Q: The target is an HPr family phosphocarrier protein from Eubacteriales.

Target sequence: MTKVRISFWDMDSIIKFMEITGTYSYNMELSCGNYVVDAKSVLAVFAMRTARNLELRIHSSECDDLLRDLEVYRDQWKLEHETMAIC

Starting nanobody: QVQLVESGGGLVQPGGSLRLSCAASGITFDLYIMGWYRQAPGKQRELVARSLEDGGISYADSVKGRFTISRDNDKSTVYLQMNSLKPEDTAVYYCNIIEFDEDSYEAYESWGQGTQVTVSS

Co-folded model of the target and the binder:
Amino acid sequence: MTKVRISFWDMDSIIKFMEITGTYSYNMELSCGNYVVDAKSVLAVFAMRTARNLELRIHSSECDDLLRDLEVYRDQWKLEHETMAIC
Amino acid sequence: QVQLVESGGGLVQPGGSLRLSCAASGITFDLYIMGWYRQAPGKQRELVARSLEDGGISYADSVKGRFTISRDNDKSTVYLQMNSLKPEDTAVYYCNIIEFDEDSYEAYESWGQGTQVTVSS
């Protein structure tokens, strides 16, 4: 399982993220604290839009194609690394 | 208030094809997602296919390669071409729209009444 911290910054970033997660067949979950949702569920992902410390859980150890598409979301994660948001 | 009108359901033999259409009216927001869900007797409603606003497309694994979703944004219409139909595809098929209010950051979901697809020999 691969884990990636991600952040959203506007409506377009949320929708583009869901386009990316919907393109791949990996099972993926988005978590914030104790809340875990399907990363392909539009309403569930949108409900987590204000969280600042989201973790994408990818049920594969080899997902470099997905990780390349998610690069912009991972860079946002690095800037917020020392600031934890509680969902 | 969004209204969704599904059409194209019916009775078909295994291996047959159907094309579903869903026309939306009363859309208020520029940004929306449309898709198809289905519910077989005694089962939970499940996603079949979804067309995102930027052209991204998602399919359930059970229909990949057999079903094709397409979207006509000028007509606010989504289509589902169903080929190589199996008895397991028998269900009520529902059209769904999720609108996004970019000003308030709220989402609004609406459903159609459903159209029956029956695959039986």
């Amino acid at each position: 399982m691969t884990k990636v911290r991600i952040s959203f910054w506007d409506m377009d970033s949320i929708i583009k993220f869901m386009e990316i997660t919907g393109t791949y067949s990996y099972n993926m979950e988005l978590s914030c604290g104790n809340y875990v949702v399907d990363a392909k569920s539009v309403l569930a992902v949108f409900a987590m839009r204000t969280a600042r410390n989201l973790e994408l859980r990818i049920h594969s150890s080899e997902c470099d194609d997905l990780l390349r598409d998610l690069e912009v979301y991972r860079d946002q994660w690095k800037l917020e690394h020392e600031t934890m948001a509680i969902c | 208030q969004v209204q969704l009108v599904e059409s194209g359901g019916g009775l078909v033999q295994p291996g047959g094809s159907l094309r579903l259409s869903c026309a939306a009216s009363g859309i208020t927001f520029d940004l929306y997602i449309m898709g198809w869900y289905r519910q077989a007797p005694g089962k939970q409603r499940e996603l079949v296919a979804r067309s995102l606003e930027d052209g991204g497309i998602s399919y359930a694994d059970s229909v990949k390669g057999r079903f094709t979703i397409s979207r006509d944004n000028d007509k606010s219409t989504v289509y589902l071409q169903m080929n190589s139909l199996k008895p397991e595809d028998t269900a009520v098929y529902y059209c769904n729209i999720i609108e996004f209010d970019e000003d308030s950051y709220e989402a609004y979901e609406s459903w159609g009444q459903g159209t029956q697809v029956t695959v039986s020999s």

A: All structures and binding changes here are computed predictions, not laboratory measurements.

Q: Numbering each chain sequentially, what do the nanobody substitutions p.Gly56Tyr and p.Phe100Thr do?

A: The design scores below the starting reference and has no reliable pose. Binder Gly56 only grazes target Glu19, whereas Phe100 in CDR3 covers target Met11, Ile15, Val42 and Phe46. Small, polar threonine may cover that hydrophobic patch poorly.

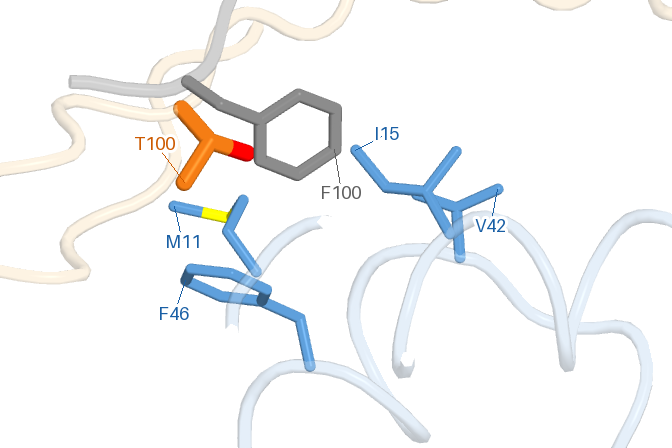
Here p.Phe100Thr is overlaid on the earlier pose, with the old side chain gray, the new one orange, and target Met11, Ile15, Val42 and Phe46 blue. In every panel, a dashed line is a polar contact in that particular model; some don't hold up in repeat predictions, and the text doesn't count them.

Q: What about p.Arg50Tyr with p.Leu52Arg?

A: Predicted binding is reduced. In the reference's CDR2, Arg50 hydrogen-bonds to the target's Lys40 backbone and touches its Val42, while Leu52 rests against target Met18 and Glu19. The substitutions may disrupt either arrangement, but the new pose is uncertain.

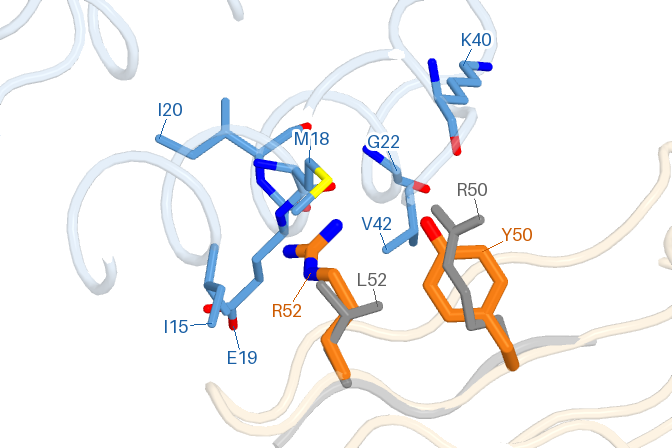
Overlaid on the earlier pose, p.Arg50Tyr and p.Leu52Arg appear with target Met18, Glu19, Lys40 and Val42.

Q: And p.Gly56Pro with p.Ile98Glu?

A: This scores below the reference, with no dependable placement. Binder Ile98 lies against target Val42 and Leu43, where burying a charge is probably costly. Proline could also strain CDR2.

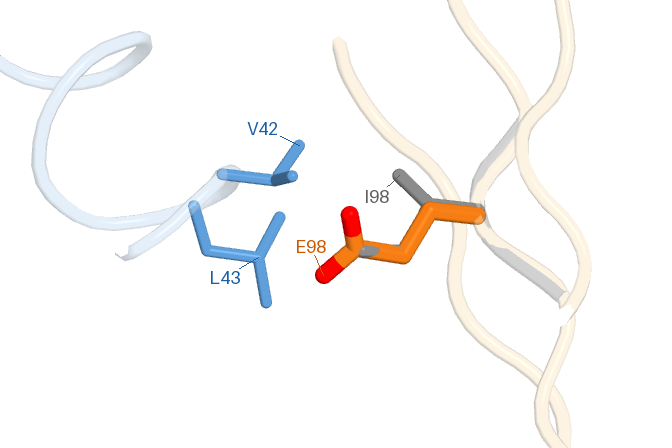
The substitution p.Ile98Glu is overlaid on the earlier pose beside target Val42 and Leu43.

Q: How do p.Ser58Asn and p.Asp101Ser fare?

A: Predicted binding is improved, making this the reference. Binder Ser58 only skims target Gly22, but the longer Asn58 settles against it and hydrogen-bonds to the target's Glu19 backbone. That plausibly helps, though the substitutions are not separated. Binder position 101 stays peripheral, and neighbouring Phe100 loses target Ile15.

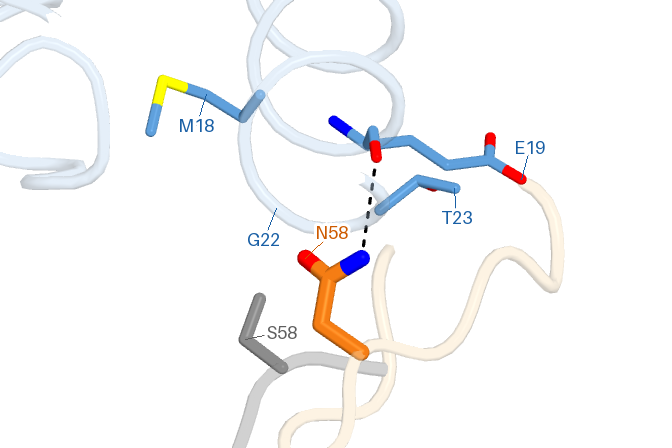
The substitution p.Ser58Asn appears with target Glu19 and Gly22.

Q: What happens with p.Leu31Ile and p.Phe100Leu?

A: The design scores above the reference and replaces it. In CDR1, Ile31 keeps target Met11 but loses Ile15; binder Leu100 keeps target Val42 and Phe46 but loses Met11. Meanwhile binder Leu52 and Asp54 gain contact with target Met18 and Ile15, respectively, so CDR2 may sit better.

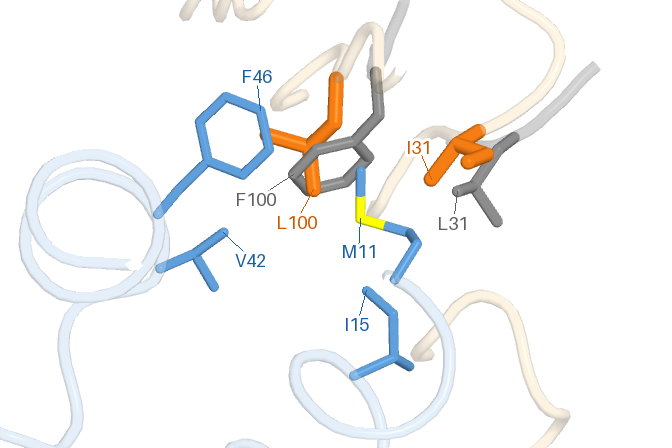
Target Met11, Ile15, Val42 and Phe46 accompany p.Leu31Ile and p.Phe100Leu.

Q: And p.Leu100Val with p.Ser101Phe?

A: Predicted binding is essentially unchanged, so the reference stays. Binder Val100 trades target Val42 for Met11, and binder Phe101 hardly engages. New hydrogen bonds from binder Ser104 and Tyr105 may offset packing lost by its Ile98 and Glu102.

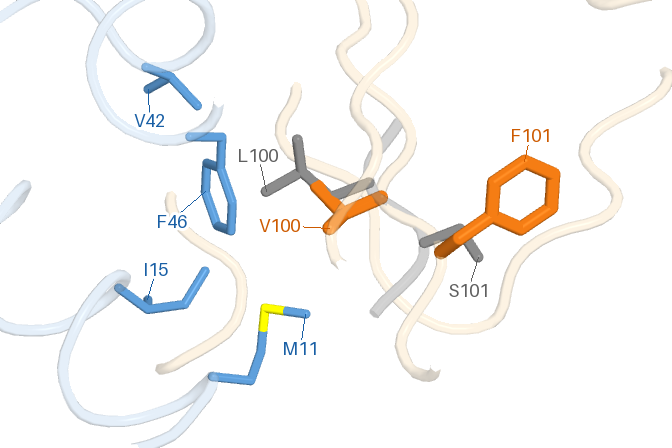
This view shows p.Leu100Val and p.Ser101Phe with target Met11, Val42 and Phe46.

Q: What about p.Ile33Leu and p.Asn58Arg?

A: The design scores far below the reference and cannot be placed reliably. Leucine may alter the fit of binder Ile33 against target Val42, while arginine may be too long to reproduce asparagine's bond to the target's Glu19 backbone.

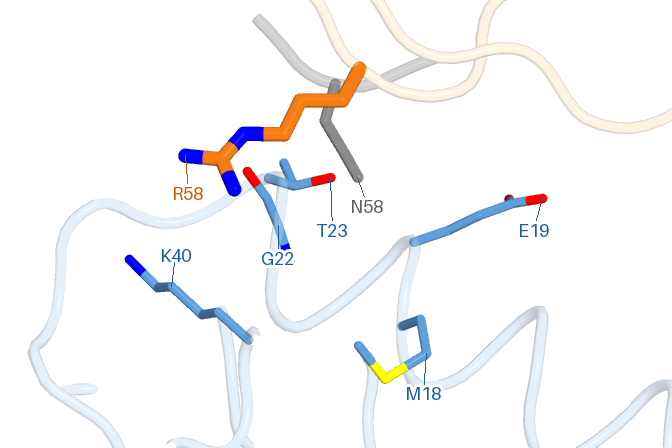
The substitution p.Asn58Arg is drawn with target Glu19, Gly22 and Lys40.

Q: How about p.Leu52Gly with p.Glu109Ser?

A: Predicted binding is greatly reduced, and the pose is uncertain. Both substitutions shorten binder side chains that reach the target, Leu52 at target Met18 and Glu19, and Glu109 at target Leu43. Lost packing is a likely cause.

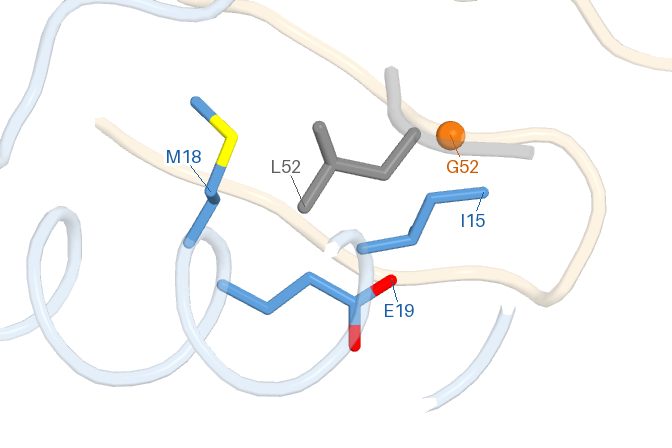
Target Ile15, Met18 and Glu19 are shown with p.Leu52Gly.

Q: What do p.Glu53Ser and p.Tyr105Pro do?

A: They score above the reference, and both carry forward. Binder position 53 still just brushes target Ile15. Binder Pro105 gives up tyrosine's packing against target Arg49, but the adjacent Ser104 backbone gains a hydrogen bond to that arginine. Proline may steady CDR3, and removing a negative charge from CDR2 could also help.

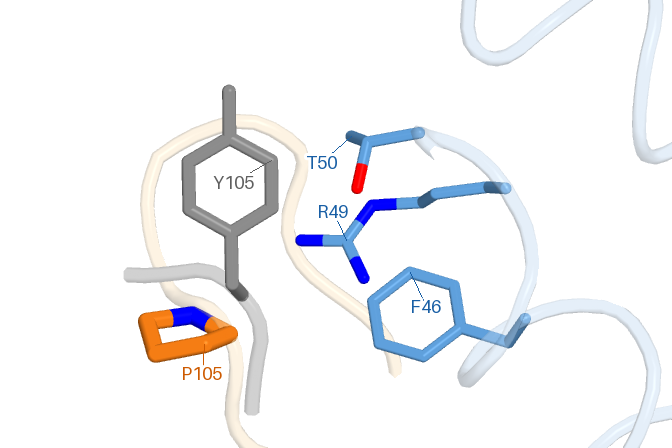
The substitution p.Tyr105Pro appears with target Phe46, Arg49 and Thr50.

Q: And p.Arg50Gln with p.Leu100Val?

A: Predicted binding is sharply reduced, leaving no trustworthy pose. In the reference, binder Arg50 bonds to the backbones of target Met18 and Lys40, and binder Leu100 meets target Met11, Val42 and Phe46. Valine is tolerated in an earlier pairing, so suspicion falls on the shorter, uncharged glutamine.

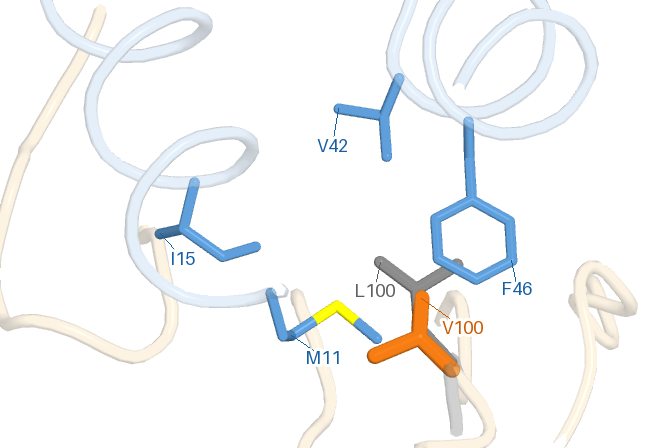
Target Met11, Ile15, Val42 and Phe46 accompany p.Leu100Val.

Q: What about p.Ile31Leu and p.Leu100Phe?

A: Restoring these starting residues scores far below the reference. Binder Leu31 still meets target Met11, and binder Phe100 keeps leucine's partners while adding target Ile15. The contacts do not explain the drop.

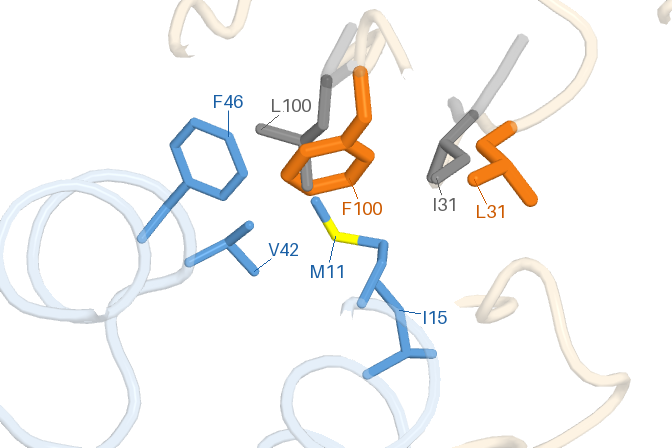
This view shows p.Ile31Leu and p.Leu100Phe with target Met11, Ile15, Val42 and Phe46.

Q: How do p.Ile31Thr and p.Ile33Met fare?

A: Predicted binding is reduced. Binder Met33 preserves contact with target Val42, but binder Thr31 scarcely reaches target Met11. A smaller, more polar side chain probably suits that methionine less well.

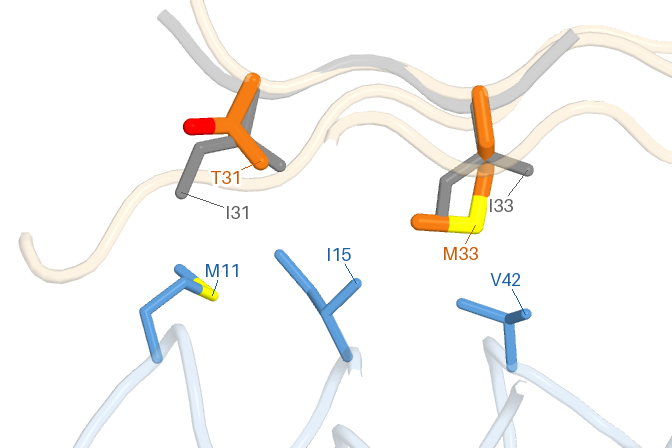
Target Met11, Ile15 and Val42 appear with p.Ile31Thr and p.Ile33Met.

Q: And p.Ile31Leu with p.Pro105Asp?

A: The design scores about level with the reference, which stays. Binder Asp105 forms a salt bridge with target Arg49 while binder Ser104 loses its bond there, perhaps an even trade. Binder Leu31 keeps target Met11, and its apparent tolerance points to phenylalanine as the problem in the earlier double reversion.

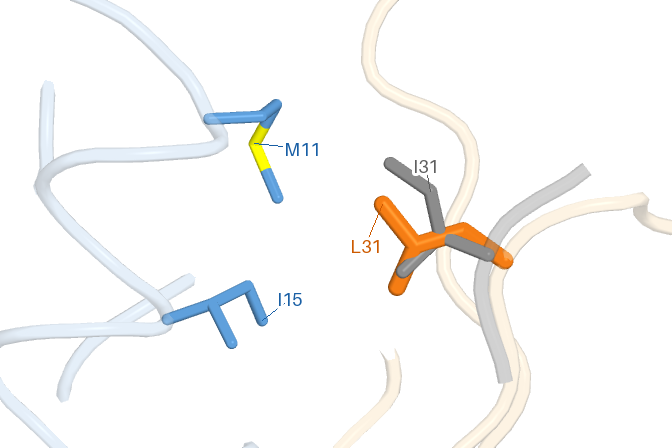
The substitution p.Ile31Leu is drawn with target Met11 and Ile15.

Q: What happens with p.Leu52Val and p.Ala107Leu?

A: Predicted binding is greatly reduced, without a reliable pose. Binder Ala107 already rests against target Phe46, so leucine may crowd it. At binder position 52, valine may fall short of target Met18 and Glu19.

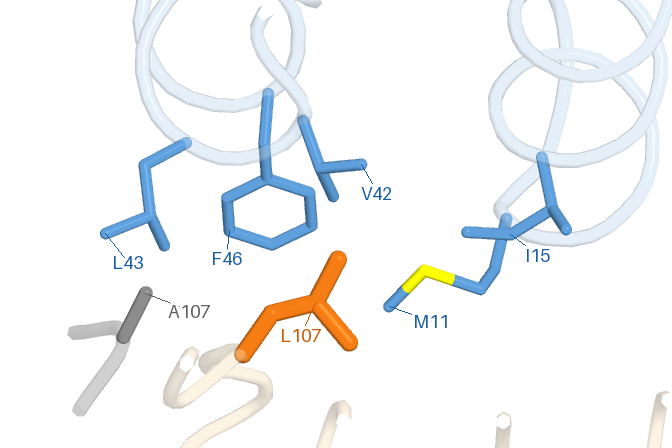
Target Val42, Leu43 and Phe46 are shown with p.Ala107Leu.

Q: How about p.Leu100Tyr and p.Pro105Leu?

A: This scores below the reference. Binder Tyr100 swaps target Val42 for Ile15, and binder Leu105 leans on target Arg49. Elsewhere, binder Ile31 loses target Met11 and binder Glu102 approaches the like-charged target Asp12, suggesting that the added bulk disturbs the fit.

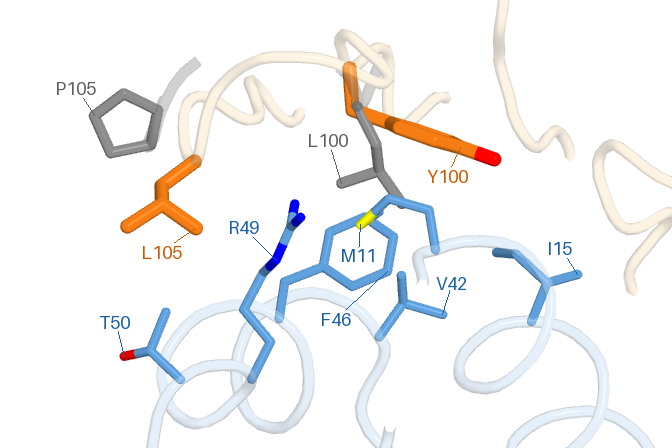
This view shows p.Leu100Tyr and p.Pro105Leu with target Met11, Ile15, Phe46 and Arg49.

Q: And p.Arg50Phe with p.Ser101Phe?

A: The design scores far below the reference, and its pose shifts. Phenylalanine cannot make the side-chain hydrogen bonds of binder Arg50 and instead meets target Ile15, Val42 and Phe46. The binder's Phe101 backbone bonds to target Arg49, but binder Ile31 and Leu52 lose their former partners. Arginine likely helps orient the nanobody.

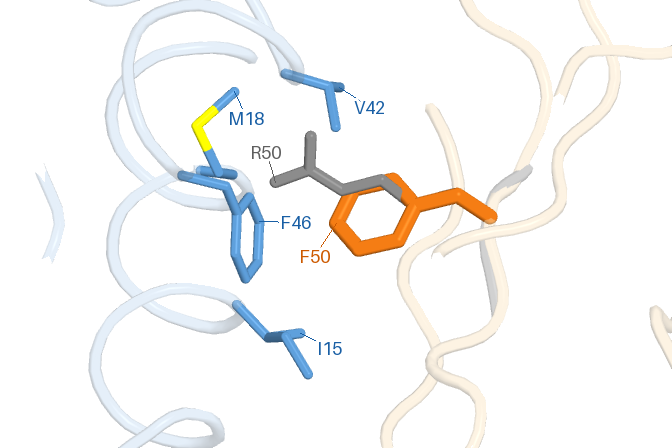
With the old binder overlaid on the new pose, p.Arg50Phe appears beside target Ile15, Met18, Val42 and Phe46.

Q: What do p.Asp54Ile and p.Ile98Val do?

A: Predicted binding is reduced. Binder Ile54 removes a like charge near target Glu19, keeps target Ile15 and adds Lys16, while binder Val98 retains target Val42 and Leu43. These contacts give no clear explanation, though valine may fill the space less fully.

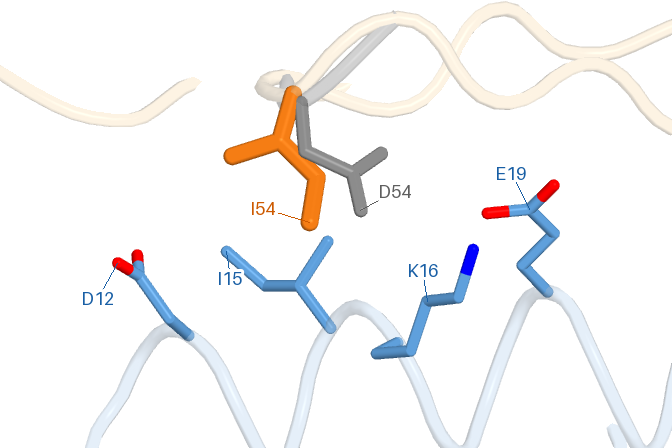
Target Asp12, Ile15, Lys16 and Glu19 accompany p.Asp54Ile.

Q: Which design is best overall?

A: The one combining p.Leu31Ile, p.Glu53Ser, p.Ser58Asn, p.Phe100Leu, p.Asp101Ser and p.Tyr105Pro. It scores far above the start, with moderate confidence in its predicted interface.

Its sequence: QVQLVESGGGLVQPGGSLRLSCAASGITFDIYIMGWYRQAPGKQRELVARSLSDGGINYADSVKGRFTISRDNDKSTVYLQMNSLKPEDTAVYYCNIIELSEDSPEAYESWGQGTQVTVSS

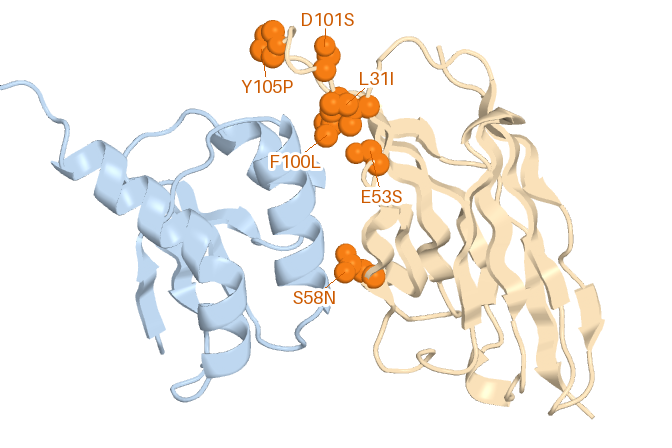
The whole complex shows the target in pale blue, the binder in pale orange, and side chains differing from the start as orange spheres.

Q: What does this target want from a binder?

A: The predictions favor aliphatic side chains against target Met11, Val42, Leu43 and Phe46, supplied by binder Ile31, Ile33, Ile98, Leu100 and the small Ala107, with Glu102 and Glu109 adding packing. In CDR2, they favor Arg50 and Asn58 for hydrogen bonds to the target backbone, and Leu52 against target Met18 and Glu19. Target Arg49 appears to accept either a bond from the binder's Ser104 backbone or a salt bridge from its position 105.

They disfavor designs that put an aromatic ring at binder position 100, replace Arg50, shorten Leu52, charge position 98 or enlarge Ala107. Because the substitutions come in pairs, each single-position preference remains an inference.